The target is an HTH arsR-type domain-containing protein from Actinomycetota, and the binder is a nanobody, each numbered sequentially along its chain.

Target sequence: MVKSRRSTSTEVLARCCTPGGDAPLSAHEALAMAGDLKVLADPVRLRLLSLIAASEASEACACDLVPSLGRSQPTVSHHLSVLTAAGFVTREQRGRWAWYRVVPERMAALGHAVAAFSDARG

Starting binder sequence: QVQLVESGGGLVQPGGSLRLSCAASGFTSGFVNMGWYRQAPGKQRELVARFFSSGFTHYADSVKGRFTISGDNAKNTVYLQMNSLKPEDTAVYYCNARELLDSDGDEWAEYWGQGTQVTVSS

Modelled complex:
Amino acid sequence: MVKSRRSTSTEVLARCCTPGGDAPLSAHEALAMAGDLKVLADPVRLRLLSLIAASEASEACACDLVPSLGRSQPTVSHHLSVLTAAGFVTREQRGRWAWYRVVPERMAALGHAVAAFSDARG
Amino acid sequence: QVQLVESGGGLVQPGGSLRLSCAASGFTSGFVNMGWYRQAPGKQRELVARFFSSGFTHYADSVKGRFTISGDNAKNTVYLQMNSLKPEDTAVYYCNARELLDSDGDEWAEYWGQGTQVTVSS
Repeated sequence: MVKSRRSTSTEVLARCCTPGGDAPLSAHEALAMAGDLKVLADPVRLRLLSLIAASEASEACACDLVPSLGRSQPTVSHHLSVLTAAGFVTREQRGRWAWYRVVPERMAALGHAVAAFSDARG
Repeated sequence: QVQLVESGGGLVQPGGSLRLSCAASGFTSGFVNMGWYRQAPGKQRELVARFFSSGFTHYADSVKGRFTISGDNAKNTVYLQMNSLKPEDTAVYYCNARELLDSDGDEWAEYWGQGTQVTVSS
């Protein structure tokens, strides 16, 4: 008999908690996590994140990202807009060029939420 | 059609507090993130804080420790509690919302409110 972590069907789960607390994911929390994972489930977007994170000060100019990927400018621009909309990067216009910076706290929070599913004994 | 309605702006003395609200309606899928930007006269619009439907929050460095963003997913509403207000916080505050429109994480919509004025002066 496994003494499970407390999970109560009668508690109204407040939308305040990261996954991996005392309760299973709500339907809303699962929807949010799935959306985040779908945004990351794209090789171009993963390569963009890697390039931006590896750049000086963890930020990069759109002018450098397009040539580094070997993809068309509209394709790269589209994927950057998706990452920005989802909040994995921030965008700042600096003169003629947009600059992108990773939001490491956002990625860390998602990573912790996913890792919580493997929490059996450490 | 999505509508964002801000409220709670006003005139306050330095050191005072205000609470902004942004109520949204008309989402197709529901928001992924909502937040506040501000624009002072002659300045570019800048991010203040962002609330994610997952519960994750992000703040500009200039407001960390003084401002708190929170949200109520059921009401499609976000709040910005602004404490220890300074004259430098004087700006029009705009609500922003981002919605994911497709199942693959590729198509996003972004919405803006009309803004609410915050003035901090003695």

Everything I describe, structures and outcomes alike, comes from computational prediction at the binding interface, not from laboratory measurement.

We begin in the binder's third CDR loop, with the substitution D106E. In the starting design, the binder's D106 forms a salt bridge with the target's R45 and sits against H78. The variant is a better predicted binder, so E106 joins the reference. In the model, E106 keeps the salt bridge to R45 and adds a hydrogen bond to H78, although it also lies near the like-charged D42. The likely reason is that glutamate keeps the negative charge on a longer side chain, which may serve both partners.

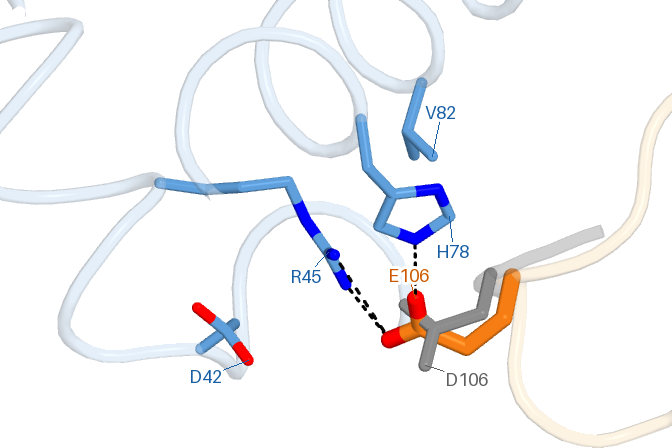
D106E in close-up, with the old side chain in gray, the new one in orange and the target's D42, R45, H78 and V82 in blue. Each close-up shows one of several predicted models, with close polar atoms joined by dashes; the text follows the consensus of the predictions, so the two can differ.

Now to the second CDR loop, and F56S. The binder's F56 lies against E105, R106 and A109 of the target. This substitution is expected to hurt binding, and the reference keeps its phenylalanine. S56 makes only slight contact with R106 and A109. Elsewhere, F31 gains contact with A32 and G35, and H58 gains a hydrogen bond to E105, but Q44 and R98 lose their hydrogen bonds to the backbone of Q93 and A85. A plausible reading is that these gains don't repay the lost contacts.

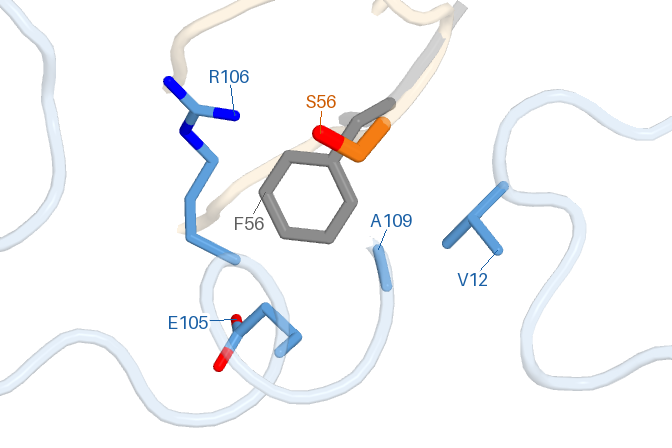
F56S in close-up, with the target's V12, E105, R106 and A109.

Three positions back in the same loop, we try S53H. The backbone of the binder's S53 hydrogen-bonds to the target's H28. The variant is a poorer predicted binder, so S53 stays. H53 rests against H28 without that hydrogen bond, the whole pose shifts, and Q44 again loses its bond to the backbone of Q93. Two lost hydrogen bonds may outweigh the contact that the larger side chain brings.

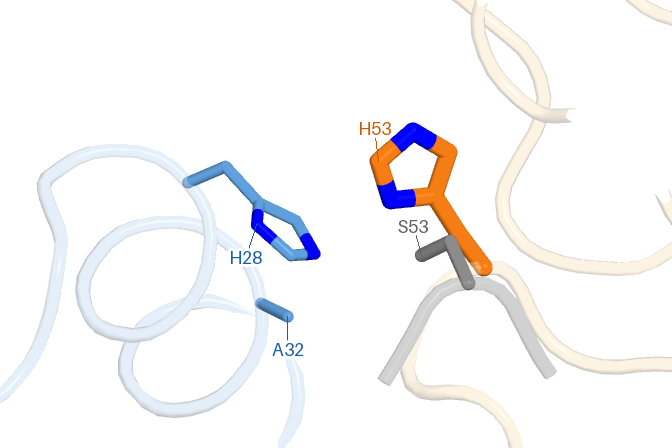
S53H in close-up, with the target's H28 and A32.

Back to position 56, this time with leucine: F56L. The phenylalanine still covers E105, R106 and A109. The variant is predicted to destabilize the complex severely, and the reference is unchanged. The model no longer settles on a placement of the binder that we can trust, so there are no new contacts to read. Leucine is hydrophobic too, so greasiness alone evidently isn't enough here; losing the aromatic ring may matter.

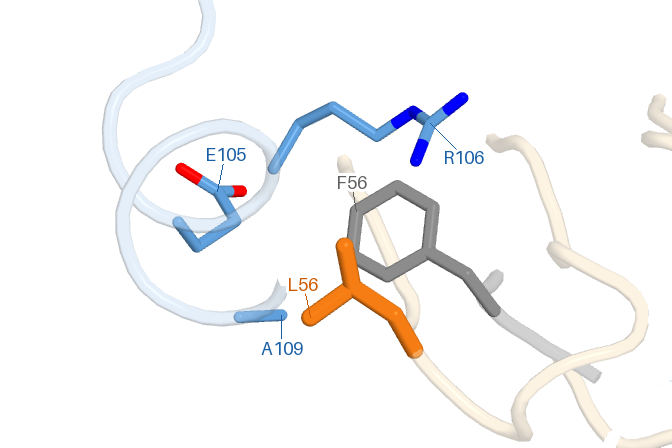
F56L in close-up, with the target's E105, R106 and A109.

Next is A109D, late in the third CDR loop. The binder's A109 has no steady contact with the target. Even so, the substitution is expected to hurt binding badly, and A109 remains. Again the predicted placement becomes unreliable. Since the old residue touches nothing on the target, the contacts don't explain this result.

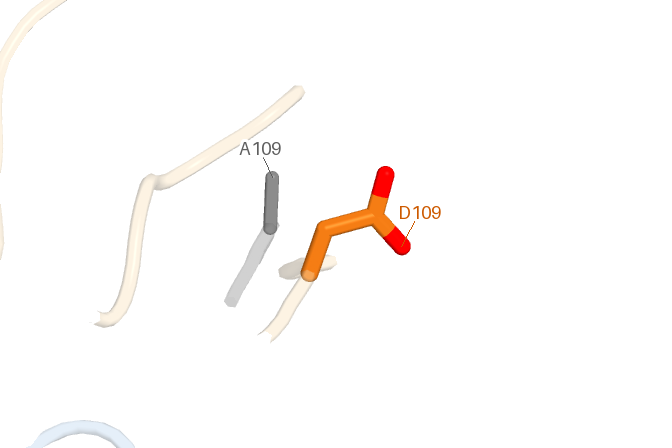
A109D in close-up, where no target residue is close enough to be drawn.

In the second CDR loop, consider F52S. The binder's F52 sits against G87 and R106 of the target. Serine here makes a much poorer predicted binder, so F52 stays. No dependable pose comes out of the prediction. The small, polar serine probably can't replace the broad hydrophobic surface of phenylalanine.

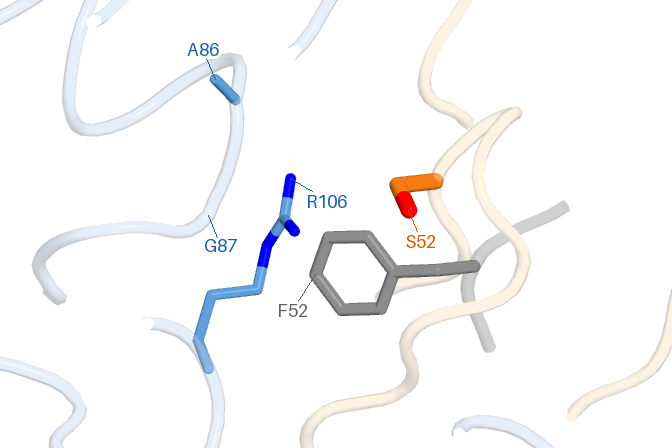
F52S in close-up, with the target's A86, G87 and R106.

What about a charge at position 56? The substitution is F56R, replacing the ring that lies over E105, R106 and A109. It is predicted to destabilize the complex strongly, and the reference holds. The binder's position can't be read with confidence. Repulsion from the target's R106 may contribute, though nearby E105 could attract the same arginine, so that remains a tentative explanation.

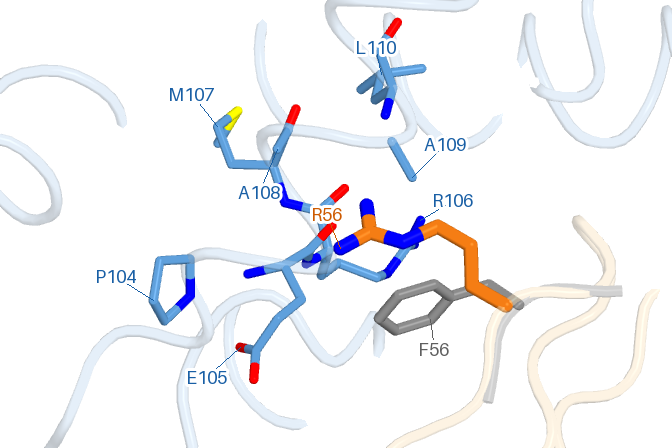
F56R laid onto the earlier design's pose, with the target's E105 and R106 among the residues from P104 to L110.

We return to the position changed first, now with E106I. In the reference, the binder's E106 holds a salt bridge with R45 and a hydrogen bond to H78, with D42 nearby. Isoleucine is expected to hurt binding greatly, so E106 is kept. The complex loses its well-defined predicted arrangement. Isoleucine has no charge to pair with R45, which is the likeliest reason.

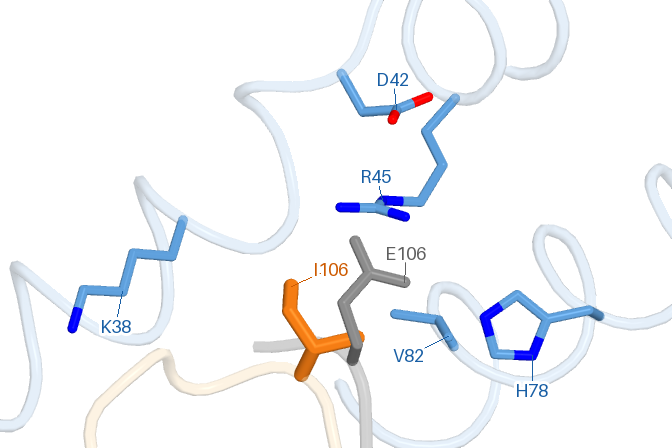
E106I in close-up, with the target's K38, D42, R45, H78 and V82.

If serine is small at position 52, tryptophan is large: F52W. The residue being replaced is the same F52, resting on G87 and R106. The variant is a far poorer predicted binder, and the phenylalanine stays. Here too, the model gives no reliable placement. Tryptophan is aromatic as well, so its extra bulk may be what this site can't accommodate.

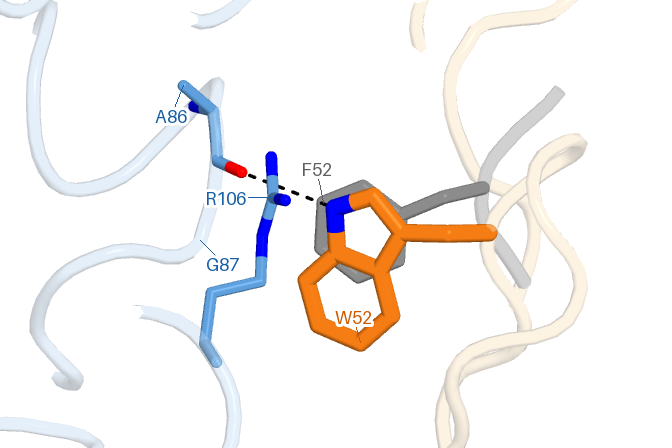
F52W in close-up, with the target's A86, G87 and R106.

Position 56 again, with F56M. Phenylalanine's contacts are still E105, R106 and A109. Methionine is predicted to destabilize the complex heavily, and the reference doesn't move. The binding pose is lost to uncertainty. Like leucine, methionine is hydrophobic but has no ring, so the same cautious inference applies.

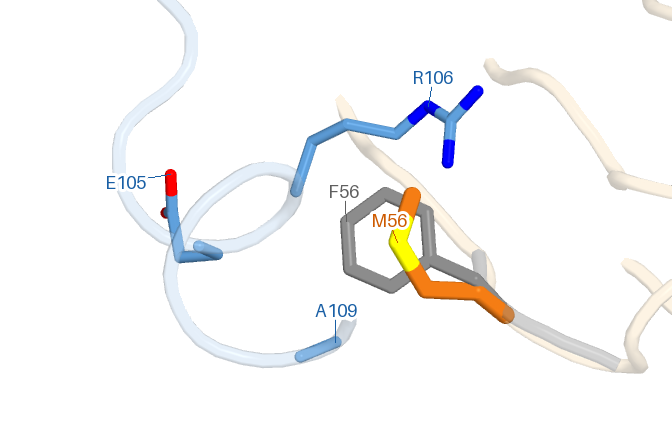
F56M laid onto the earlier design's pose, with the target's E105, R106 and A109.

In the middle of the third CDR loop, we make the substitution L100R. The binder's L100 has no steady contact with the target. The variant is a better predicted binder, and R100 is carried forward alongside E106. The pose shifts, and R100 comes lightly against L31, A32, G35 and D36. Nearby, R98 gains contact with T84 but gives up its hydrogen bond to the backbone of A85. Attraction between R100 and the acidic D36 may help.

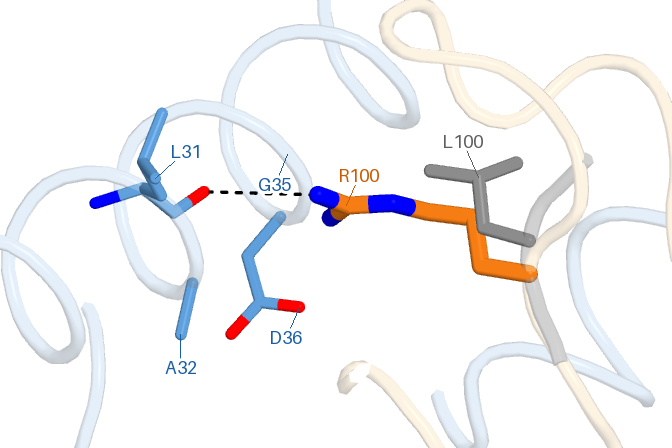
L100R in close-up, with the target's L31, A32, G35 and D36.

In the first CDR loop, we try T28I. The binder's T28 has no steady contact with the target. The prediction is essentially level with the reference, so threonine stays. I28 finds no steady contact either, though the pose shifts. A side chain that stays clear of the target plausibly has little direct influence.

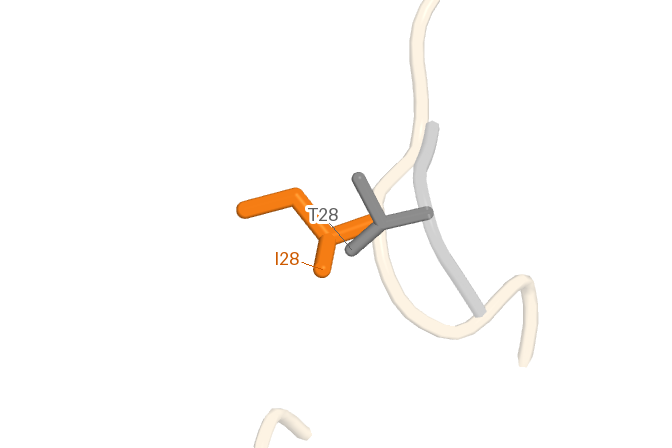
T28I in close-up, where no target residue is close enough to be drawn.

Toward the end of the third CDR loop comes W108R. The binder's W108 lies against A85 and A86 of the target. Arginine is expected to hurt binding severely, and the reference keeps W108. The model can't place this variant convincingly. A charged side chain is probably a poor substitute for a large aromatic one beside two alanines.

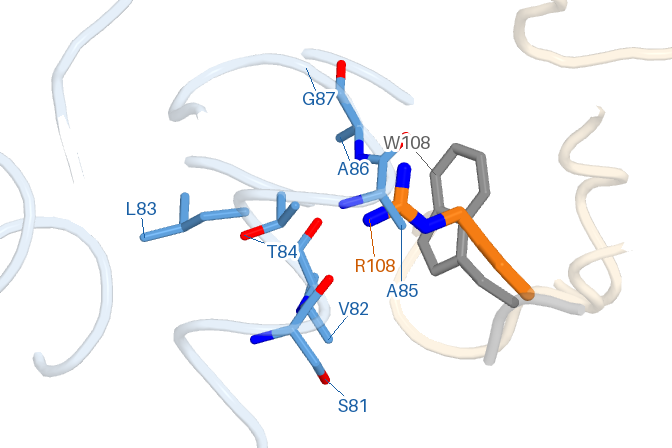
W108R laid onto the earlier design's pose, with the target's A85 and A86 among the residues from S81 to G87.

Now F51N, in the second CDR loop. The binder's F51 rests against M1, at the start of the target chain. The variant is a poorer predicted binder, so F51 remains. N51 has no steady contact, and the pose shifts. R100 does gain a hydrogen bond to the backbone of G35, but that apparently doesn't make up for the hydrophobic contact lost at M1.

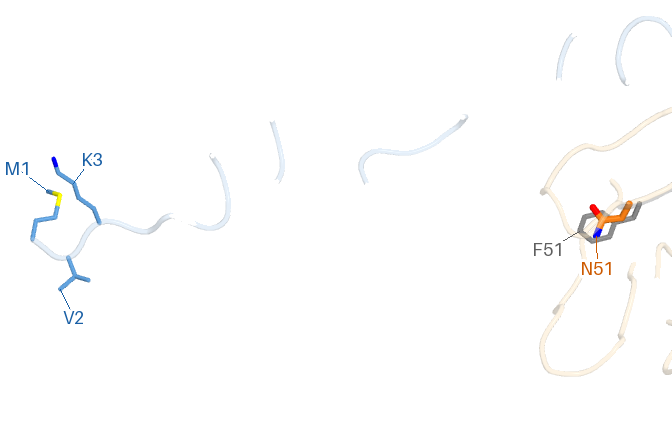
F51N in close-up, with the target's M1, V2 and K3.

F56S deserves another look, because the reference now carries R100. In this setting, the binder's F56 touches E105 and R106. This time the substitution is predicted to stabilize the complex, and S56 joins the reference. S56 itself only grazes E105, R106 and A109. The pose shifts, L47 reaches T90, and H58 gains a hydrogen bond to E105. Those gains elsewhere may explain the benefit, and they show how much one substitution can depend on its background.

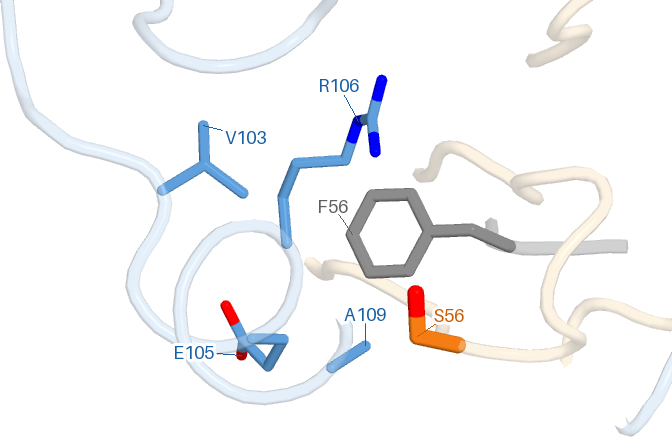
F56S in close-up, made in the background carrying R100, with the target's V103, E105, R106 and A109.

With that background in place, we try S53M. The binder's S53 makes slight contact with the target's L13. The variant is predicted to be about as good as the reference, so S53 stays. M53 touches L31 and A32, and its backbone hydrogen-bonds to H28. N73 also gains a hydrogen bond to H28, but F31 moves off H28 and L31 onto G35, and Q44 loses its contact with Q93. The gains and losses may roughly cancel.

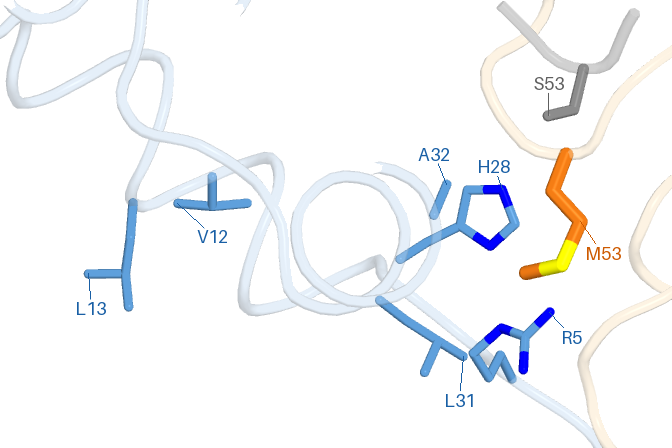
S53M in close-up, with the target's R5, V12, L13, H28, L31 and A32.

The best design overall therefore combines D106E, L100R and F56S, and it is a far better predicted binder than the starting design.

Final binder sequence: QVQLVESGGGLVQPGGSLRLSCAASGFTSGFVNMGWYRQAPGKQRELVARFFSSGSTHYADSVKGRFTISGDNAKNTVYLQMNSLKPEDTAVYYCNARERLDSDGEEWAEYWGQGTQVTVSS

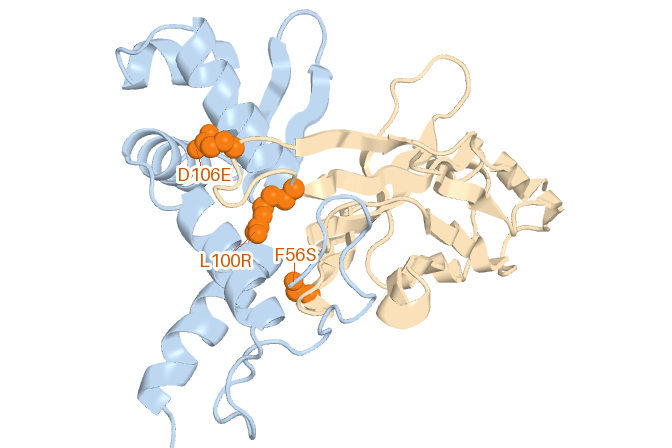
The whole final complex, with the target in pale blue, the binder in pale orange and the side chains that differ from the start as orange spheres.

So what does this target want from a binder? At position 106, the predictions favor an acid facing R45, with glutamate ahead of aspartate and isoleucine strongly disfavored. At position 108, they favor the aromatic tryptophan beside A85 and A86, and disfavor arginine. Position 52 calls for phenylalanine against G87 and R106; both a smaller and a larger side chain do much worse. At position 51, phenylalanine's contact with M1 is worth keeping over asparagine.

At position 100, arginine is favored over leucine near L31 and D36, and in the final model it hydrogen-bonds to the backbone of L31. Position 56 depends on context: serine hurts before L100R and helps after it, while leucine, methionine and arginine all do badly in the earlier background and remain untested in the later one. Position 53 tolerates methionine in the later background, but histidine hurts in the earlier one. Position 28 accepts isoleucine without benefit. Avoid aspartate at 109, even though the contacts don't say why.

N33, H58 and R98 also hold polar contacts in the final model. None of them was substituted, so their importance is suggested, not tested.